Our target is a transcription regulator from Staphylococcaceae, with this sequence: MISFGQMTRVEIEKYIAETREKMRKAEMMGIENEYRVLERQALIAECYLVDLSQIEKGKIYKVISNEDLFFKVDYLKGVFAWGFFIGGDHHEEAIPVSMLQLNKRKK

Our starting binder is a nanobody, numbered sequentially along its chain: EVQLVESGGGVVQPGGSLRLSCAASGFTIGGYDMAWYRQAAGIERELIASISILGSTFYVDSVKGRFTISRDNSENTMYLQMNSLRAEDTGLYYCARRDLFSNLPLYWGQGTLVTVSS

Modelled complex:
Amino acid sequence: MISFGQMTRVEIEKYIAETREKMRKAEMMGIENEYRVLERQALIAECYLVDLSQIEKGKIYKVISNEDLFFKVDYLKGVFAWGFFIGGDHHEEAIPVSMLQLNKRKK
Amino acid sequence: EVQLVESGGGVVQPGGSLRLSCAASGFTIGGYDMAWYRQAAGIERELIASISILGSTFYVDSVKGRFTISRDNSENTMYLQMNSLRAEDTGLYYCARRDLFSNLPLYWGQGTLVTVSS
Repeated sequence: MISFGQMTRVEIEKYIAETREKMRKAEMMGIENEYRVLERQALIAECYLVDLSQIEKGKIYKVISNEDLFFKVDYLKGVFAWGFFIGGDHHEEAIPVSMLQLNKRKK
Repeated sequence: EVQLVESGGGVVQPGGSLRLSCAASGFTIGGYDMAWYRQAAGIERELIASISILGSTFYVDSVKGRFTISRDNSENTMYLQMNSLRAEDTGLYYCARRDLFSNLPLYWGQGTLVTVSS
């Protein structure tokens, strides 16, 4: 059982890298369930690398996805952002904070 | 409340095409892993295609190159484009939303029937 909250940043980064390598192997072998489980584990681990202070209440963020999807943050609870997706019914939902595209790097 | 409603099934000749729809309500479809399953008579439901929260797709070998899974977040609807249909594609087609942590398909639609026959 892995508790990401007890790990250092370096340990979490190593876990993510190893998990992504396992994902590449699962994809090559066509093992869908293993790939999806590993993908989920990496998303959750990435939440513990996010500087939560960069997330502002009321601000709209692009969701990390190959689709155009935006999320307005109402509040945070643990490593989850609560709010709603833009363009939808404004139903309150929670997503991992790792899914928010933050401006932590300039391009 | 979470609801999924499949539509677009019907009777089609071998080699034909159908497009299935899965309309979602109570959640935003692009925020979850979604999948299409198929159930032939006397057989357990089998995964045929999935699309992840990140938008990546997967297909089982029997449908690769013939079926395309997609979703449209503005319509809150997932699709399955089925081309070059074969008799063995006959069955009930279900869409499912997978749980965020367990990846289990905990929410299902009612199914839409696809019959491929001459």

Every structure and every effect on binding here is computed, and none has been tested experimentally.

We begin with L54V, in the binder's CDR2. The leucine rests against target E39, and its backbone hydrogen-bonds to that of target N66. Once L54V is made, the binder is predicted to grip the target more tightly than the starting design does, so this variant becomes the current lead. Valine settles against target L43 and I64, while the hydrogen bonds to N66 pass to binder G30, I53 and R71. A compact, nonpolar side chain probably suits these hydrophobic neighbors better than leucine suits a glutamate.

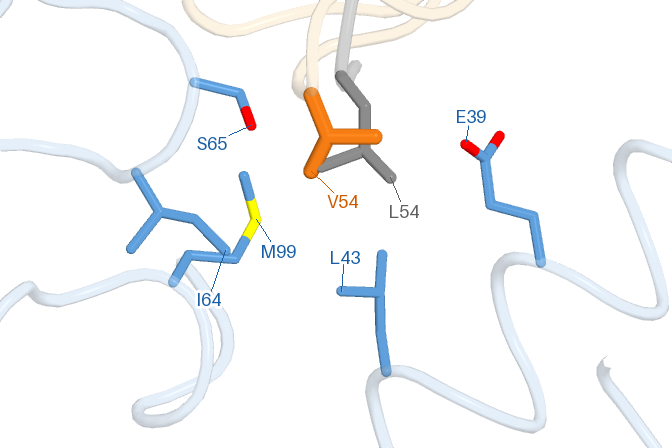
L54V near target E39, L43, I64 and M99, with the old side chain gray, the new one orange and target residues blue. These views use one predicted model apiece and draw its polar contacts as dashes; the discussion ignores those that don't recur across predictions.

In CDR1, G31W replaces a glycine that only grazes target L69 and F85. If this substitution were made, predicted binding would be severely compromised. The tryptophan reaches target F85 and E93, but binder T28 loses its contact with F85, and binder G30 its hydrogen bond to target N66. The large ring seems to make room for itself at its neighbors' expense.

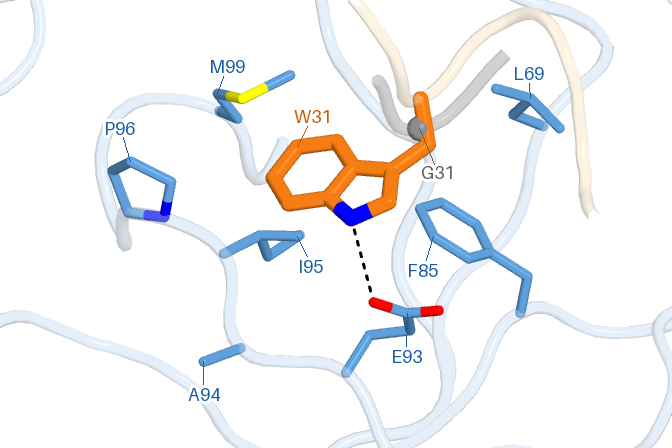
G31W with target L69, F85, E93 and nearby residues.

Now take R98Y, in CDR3. The arginine forms a salt bridge with target E32, but also lies near the positive charge of target R36. This variant is predicted to be affinity-lowering relative to the current lead. Tyrosine lies against R36, the salt bridge is gone, and binder S50 loses its hydrogen bonds to R36. The ring may be disturbing the polar network around that target arginine.

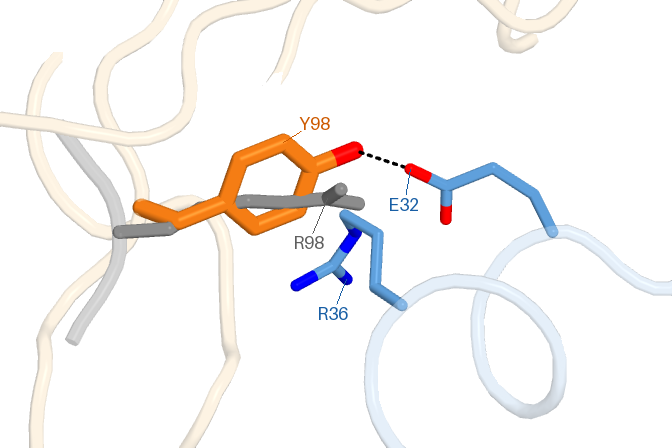
R98Y beside target E32 and R36.

R98N exchanges the same arginine, with its bridge to target E32, for a small neutral amide. Once it is made, the binder is expected to hold on about as tightly as the current lead, which stays in place. Asparagine makes no lasting contact with the target, and binder R71 switches from target N66 to a salt bridge with E67. So the bridge to E32 looks dispensable, perhaps because repulsion from R36 offsets it, and tyrosine's trouble more likely comes from its bulk.

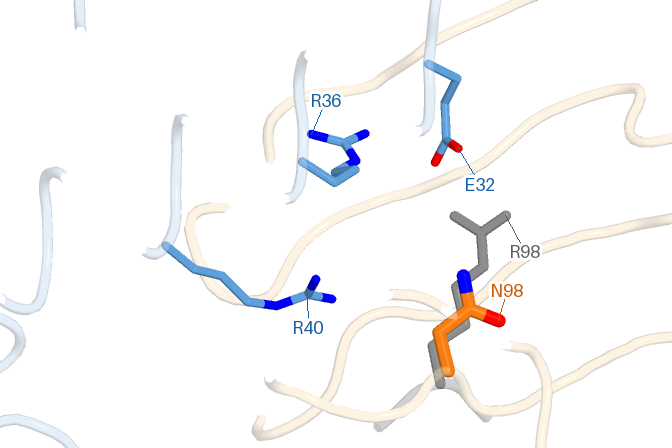
R98N with target E32, R36 and R40.

Back in CDR2, S56R changes a serine that hydrogen-bonds to target R36 and E39. If it were made, binding would be expected to suffer badly. The arginine does find a salt bridge with target E27 and a hydrogen bond to Y35. However, the bond to E39 goes, as do backbone hydrogen bonds from binder G30 and I53 to target N66 and from binder S50 to R36. Accommodating the long, charged chain probably shifts the binder enough to outweigh its new contacts.

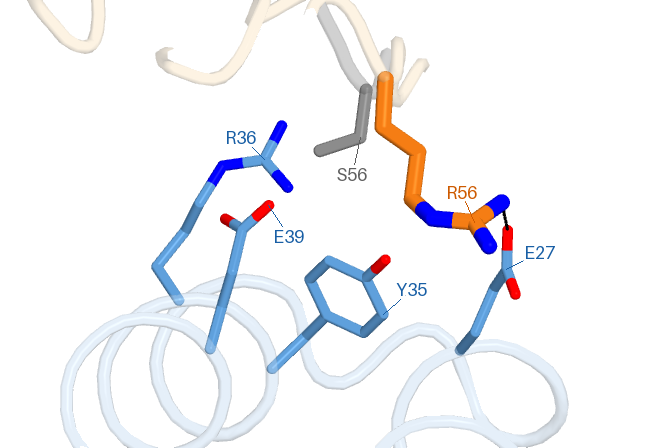
S56R among target E27, Y35, R36 and E39.

F27I alters a CDR1 phenylalanine that just brushes target D89. The variant is predicted to be affinity-preserving, and we do not carry it forward. Isoleucine makes equally faint contact, with target G88, while binder T28 trades its packing on target F85 for hydrogen bonds to the backbone of G87 and G88. Position 27 appears too peripheral for this swap to matter.

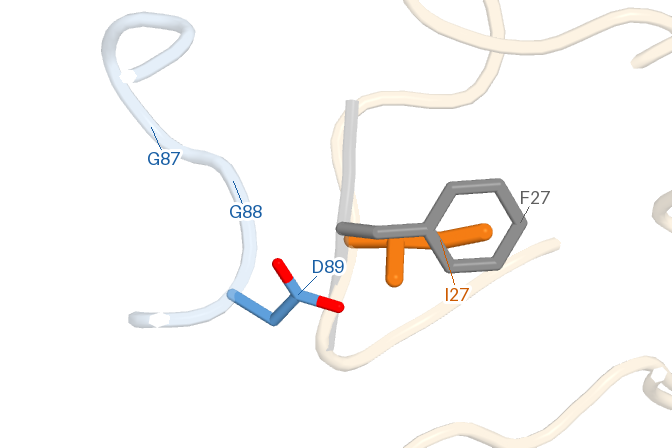
F27I near target G87, G88 and D89, with the old binder overlaid on the new pose.

Next is S52M, in CDR2, where the serine sits against target R36 and hydrogen-bonds to E39. With methionine there, the modeled binder grips more loosely than the current lead. The new side chain touches target Y35, R36 and E39, but the hydrogen bond to E39 is lost, and binder S50 and S56 give up hydrogen bonds to R36. Extra nonpolar contact is apparently poor compensation in such a charged patch.

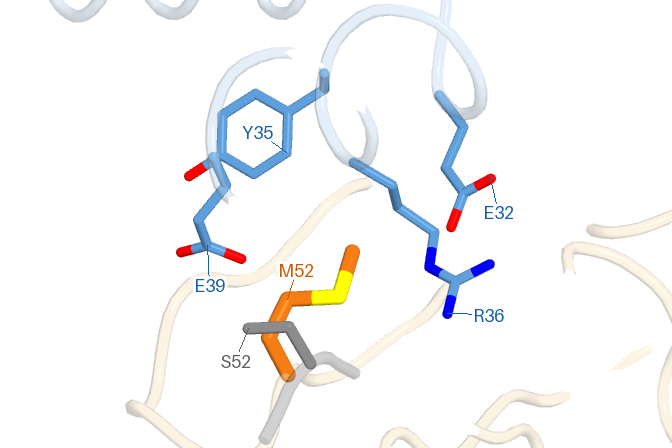
S52M with target E32, Y35, R36 and E39.

In CDR3, L100F replaces a leucine whose backbone hydrogen-bonds to target R40. If this substitution were made, predicted binding would be improved, and it joins V54 in the current lead. Phenylalanine keeps the backbone bond and adds packing against target R40, I44 and P96, while binder N103 also engages R40. The broader ring likely covers nonpolar surface that leucine leaves unused.

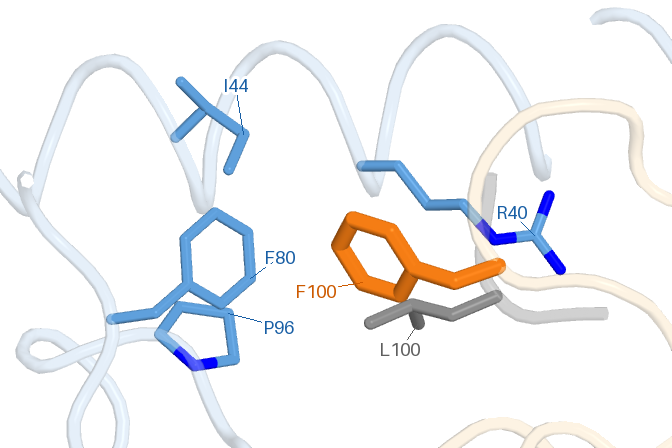
L100F among target R40, I44, F80 and P96.

Further along that loop, N103D puts a negative charge in place of an asparagine that hydrogen-bonds to target N33 and R40. This variant is computed to preserve affinity, so the current lead stands. Aspartate forms a salt bridge with R40, but the bond to N33 disappears and binder D33 loses its own bridge to R40. The target arginine seems simply to change partners.

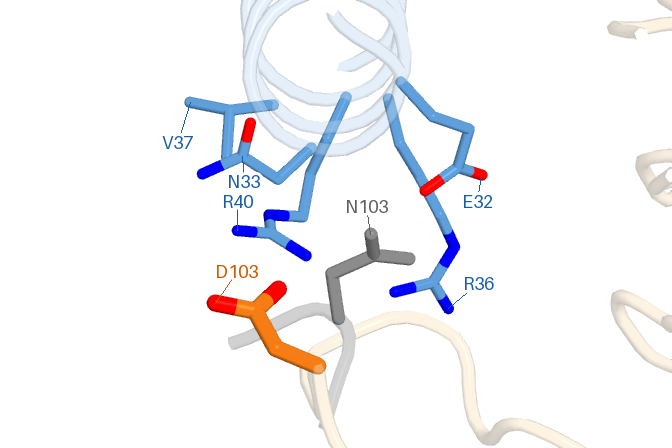
N103D with target E32, N33, R36 and R40.

T28I takes us back to CDR1, where the threonine touches target F85 and hydrogen-bonds to E93. Once T28I is made, the binder is predicted to grip far more tightly, and this becomes the current lead. Isoleucine gives up the hydrogen bond and nestles against target L69, F85 and G88. Elsewhere, binder F100 reaches target M99 and the backbone of binder F101 bonds to target R40, although binder D33 loses its salt bridge. The site around position 28 is largely hydrophobic, which plausibly explains why more hydrocarbon beats a hydroxyl.

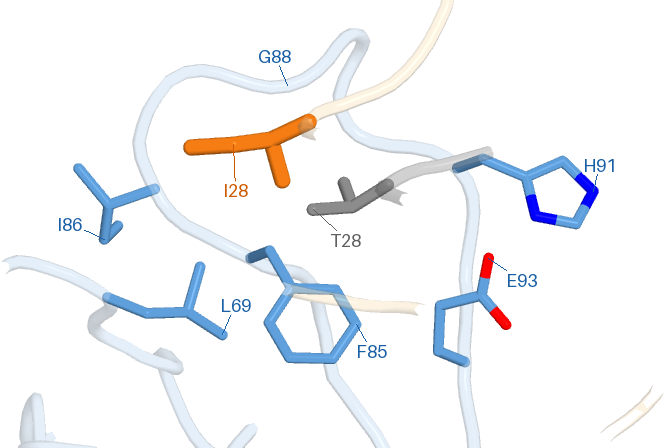
T28I with target L69, F85, G88 and E93.

Now consider S50E, in CDR2. This serine hydrogen-bonds to both E32 and R36 of the target. If glutamate were put there, binding would be expected to be greatly compromised. The modeling cannot place this variant reliably on the target, so we have no new contacts to interpret. One possibility is that the longer side chain crowds the site while bringing negative charge up against E32.

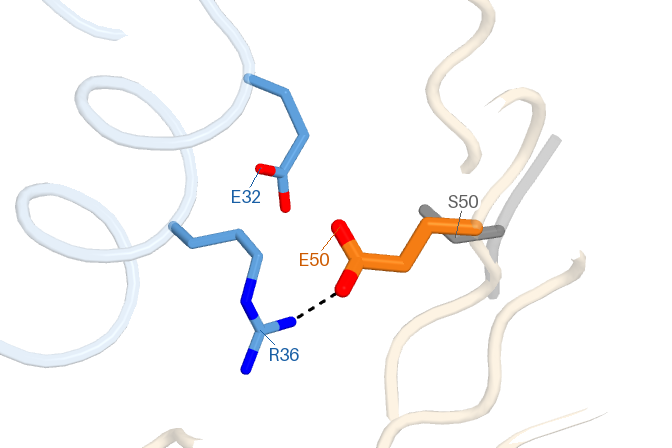
S50E with target E32 and R36.

F58H, also in CDR2, changes a phenylalanine that spreads across target E27, G30, I31, E32 and Y35. The prediction marks this variant as affinity-lowering. Of those target contacts, histidine retains only G30 and E32, and binder S56 loses its hydrogen bond to Y35. The smaller, more polar ring probably cannot cover this broad surface as well.

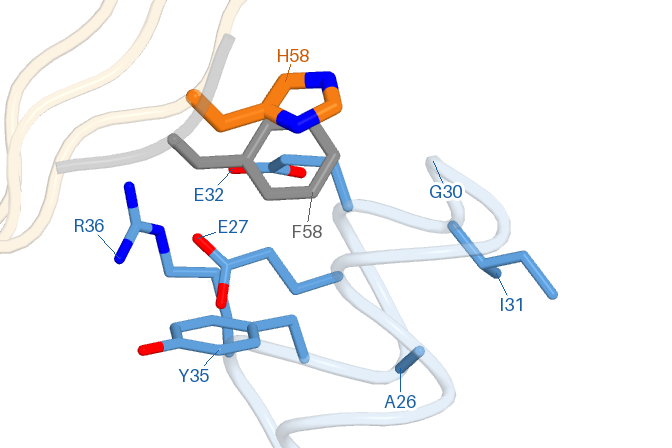
F58H beside target E27, G30, I31, E32 and Y35.

With S52R we revisit the CDR2 serine that hydrogen-bonds to target E39. Once arginine is in place, the binder is expected to grip much more loosely than the current lead. It forms salt bridges with both E32 and E39 of the target and leans on Y35, which sounds attractive. Yet binder S50 loses its hydrogen bonds to target R36, just as it does with methionine at 52. Both variants suggest that a long side chain here disrupts the neighboring serines, whether it is charged or not.

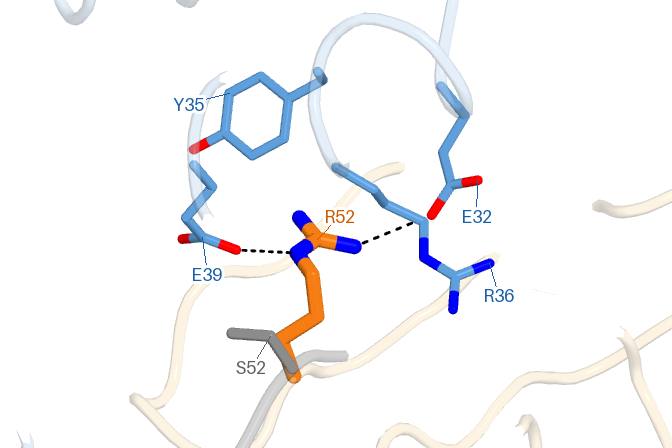
S52R among target E32, Y35, R36 and E39.

I28W enlarges the CDR1 residue lying against target L69, F85 and G88. If it were made, modeled binding would be sharply weakened. Tryptophan touches the same three residues, but binder G30 and I53 lose their backbone hydrogen bonds to target N66, and binder V54 comes away from target I64. The site likely has limited room, so an oversized ring displaces the nearby loops.

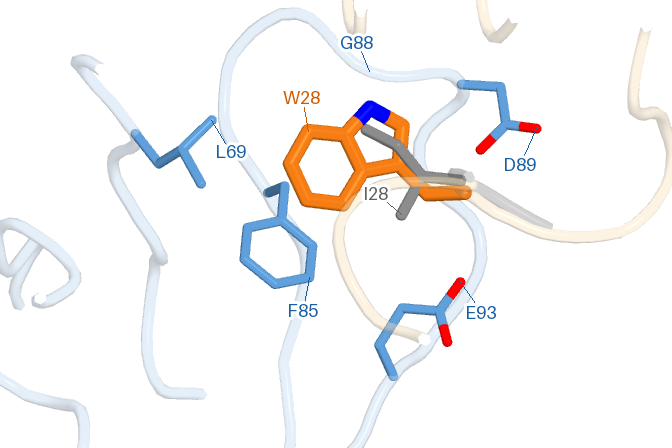
I28W near target L69, F85 and G88, with the old binder overlaid on the new pose.

V54I adds one carbon to the CDR2 valine, which now contacts target L43, I64 and M99. This variant is predicted to be affinity-preserving, and we keep valine. Isoleucine holds the same hydrophobic partners and also touches target E39. Presumably the extra carbon gains little by meeting a charged residue.

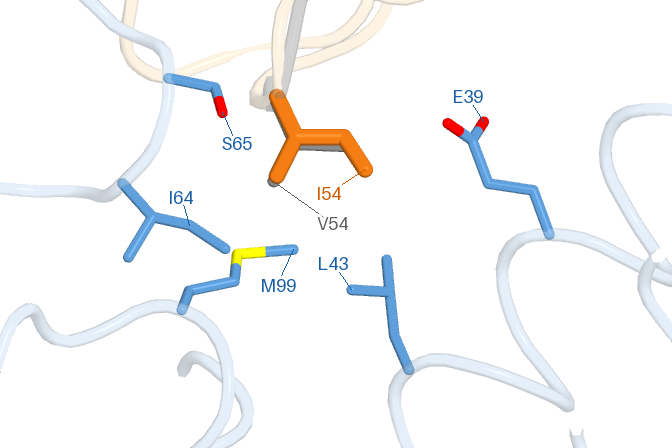
V54I with target E39, L43, I64 and M99.

V54P instead offers a rigid ring to the valine's target partners, L43, I64 and M99. Once it is made, the predicted grip is about as tight as the current lead's, and valine again stays. Proline maintains all three contacts. This patch seems to accept several nonpolar shapes, perhaps because valine, isoleucine and proline all carry their bulk nearer the backbone than leucine does.

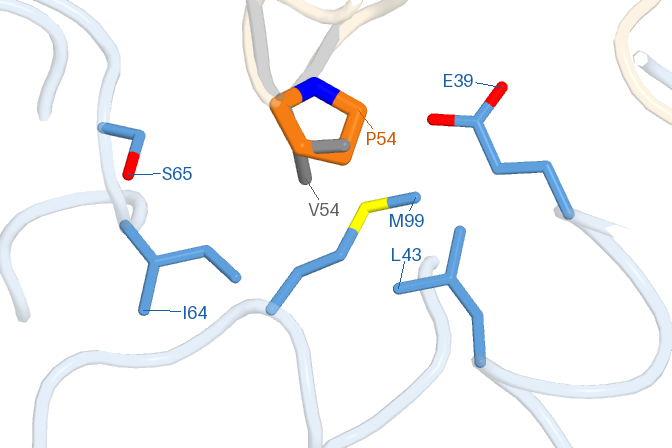
V54P with target E39, L43, I64 and M99.

In CDR3, F101W replaces a phenylalanine that rests on target F80 and bonds through its backbone to target R40. If it were made, predicted binding would be essentially untouched, so the current lead is unchanged. Tryptophan preserves both interactions and adds packing on target R40 and I44, but binder F100 loses contact with target P96. The gain at one ring may cancel the loss at the other.

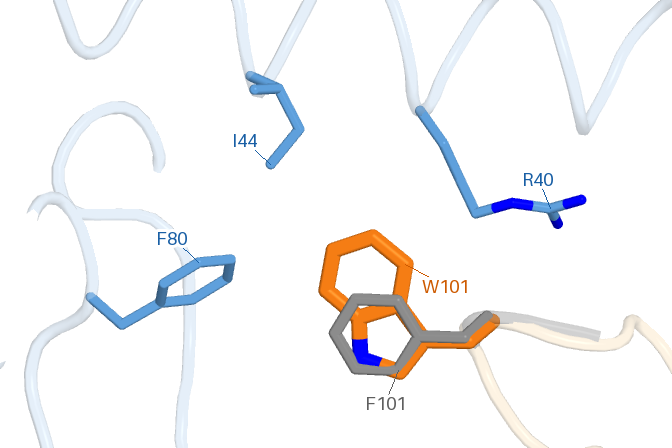
F101W beside target R40, I44 and F80.

S56N changes the CDR2 serine that now hydrogen-bonds to target Y35 and R36. The variant is computed to be affinity-preserving and is not adopted. Asparagine keeps the backbone bond to R36, lies against Y35 and hydrogen-bonds to target E39. Unlike arginine, a modest polar side chain can apparently swap partners here without unsettling the rest of the interface.

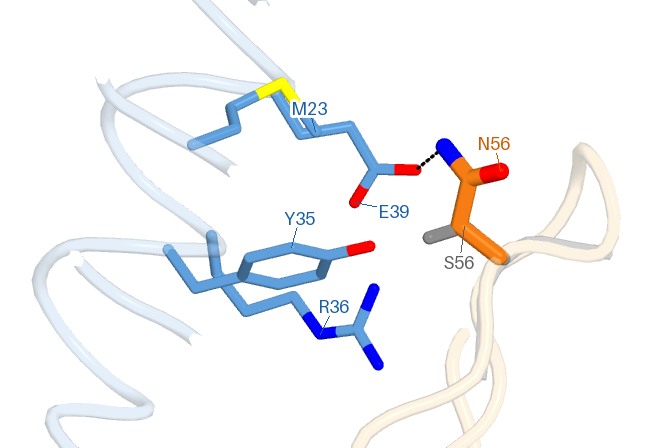
S56N with target M23, Y35, R36 and E39.

Next door, T57Q replaces a threonine that only skims target E27, Y35 and R36. Once T57Q is made, the binder is expected to grip about as tightly as the current lead, which keeps its threonine. Glutamine has the same glancing contacts, suggesting that neither side chain contributes much.

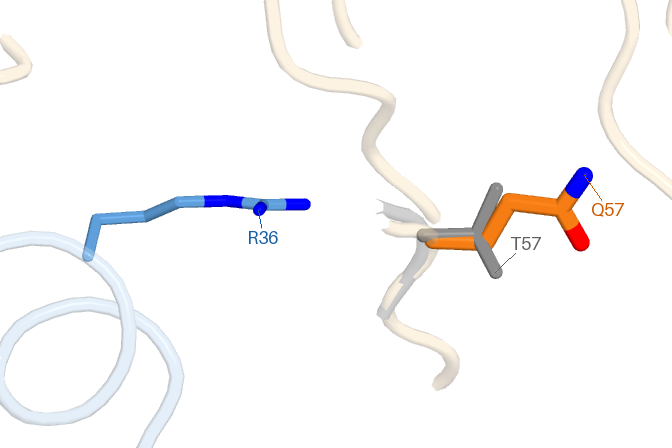
T57Q beside target R36.

The best design overall therefore carries T28I, L54V and L100F. It has a confidently modeled interface and is predicted to bind far better than the starting nanobody.

Here is its sequence: EVQLVESGGGVVQPGGSLRLSCAASGFIIGGYDMAWYRQAAGIERELIASISIVGSTFYVDSVKGRFTISRDNSENTMYLQMNSLRAEDTGLYYCARRDFFSNLPLYWGQGTLVTVSS

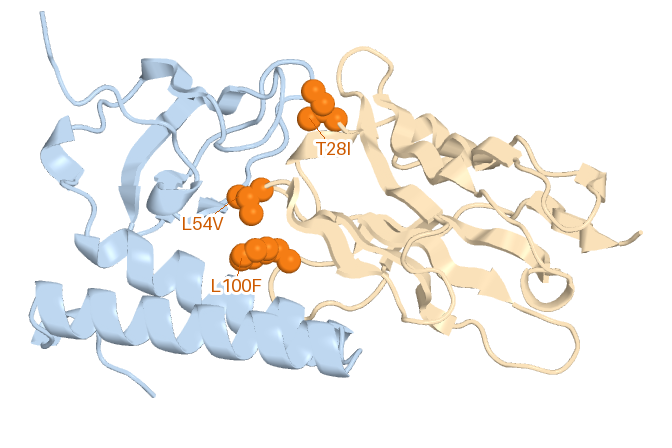
The whole final complex, with the target pale blue, the binder pale orange and the side chains that differ from the start as orange spheres.

So what does this target want from a binder? The predictions favor hydrophobic side chains sized to their sites. That means isoleucine at binder position 28, against target L69 and F85, and valine, isoleucine or proline at 54, against target L43, I64 and M99. It also means phenylalanine at 58, across the target surface from E27 to Y35, and at 100, against target R40, L43, P96 and M99. Either phenylalanine or tryptophan serves at 101, beside target F80.

Facing the target's charged helix, with E32, R36 and E39, the predictions favor small hydrogen-bonding residues: serine at binder positions 50 and 52, and serine or asparagine at 56. They argue against glutamate at 50, long side chains at 52, arginine at 56, histidine at 58, tyrosine at 98, and tryptophan at 28 or 31. Above all, they caution against adding a salt bridge or a big ring where it costs the binder its existing hydrogen bonds to target R36 and N66.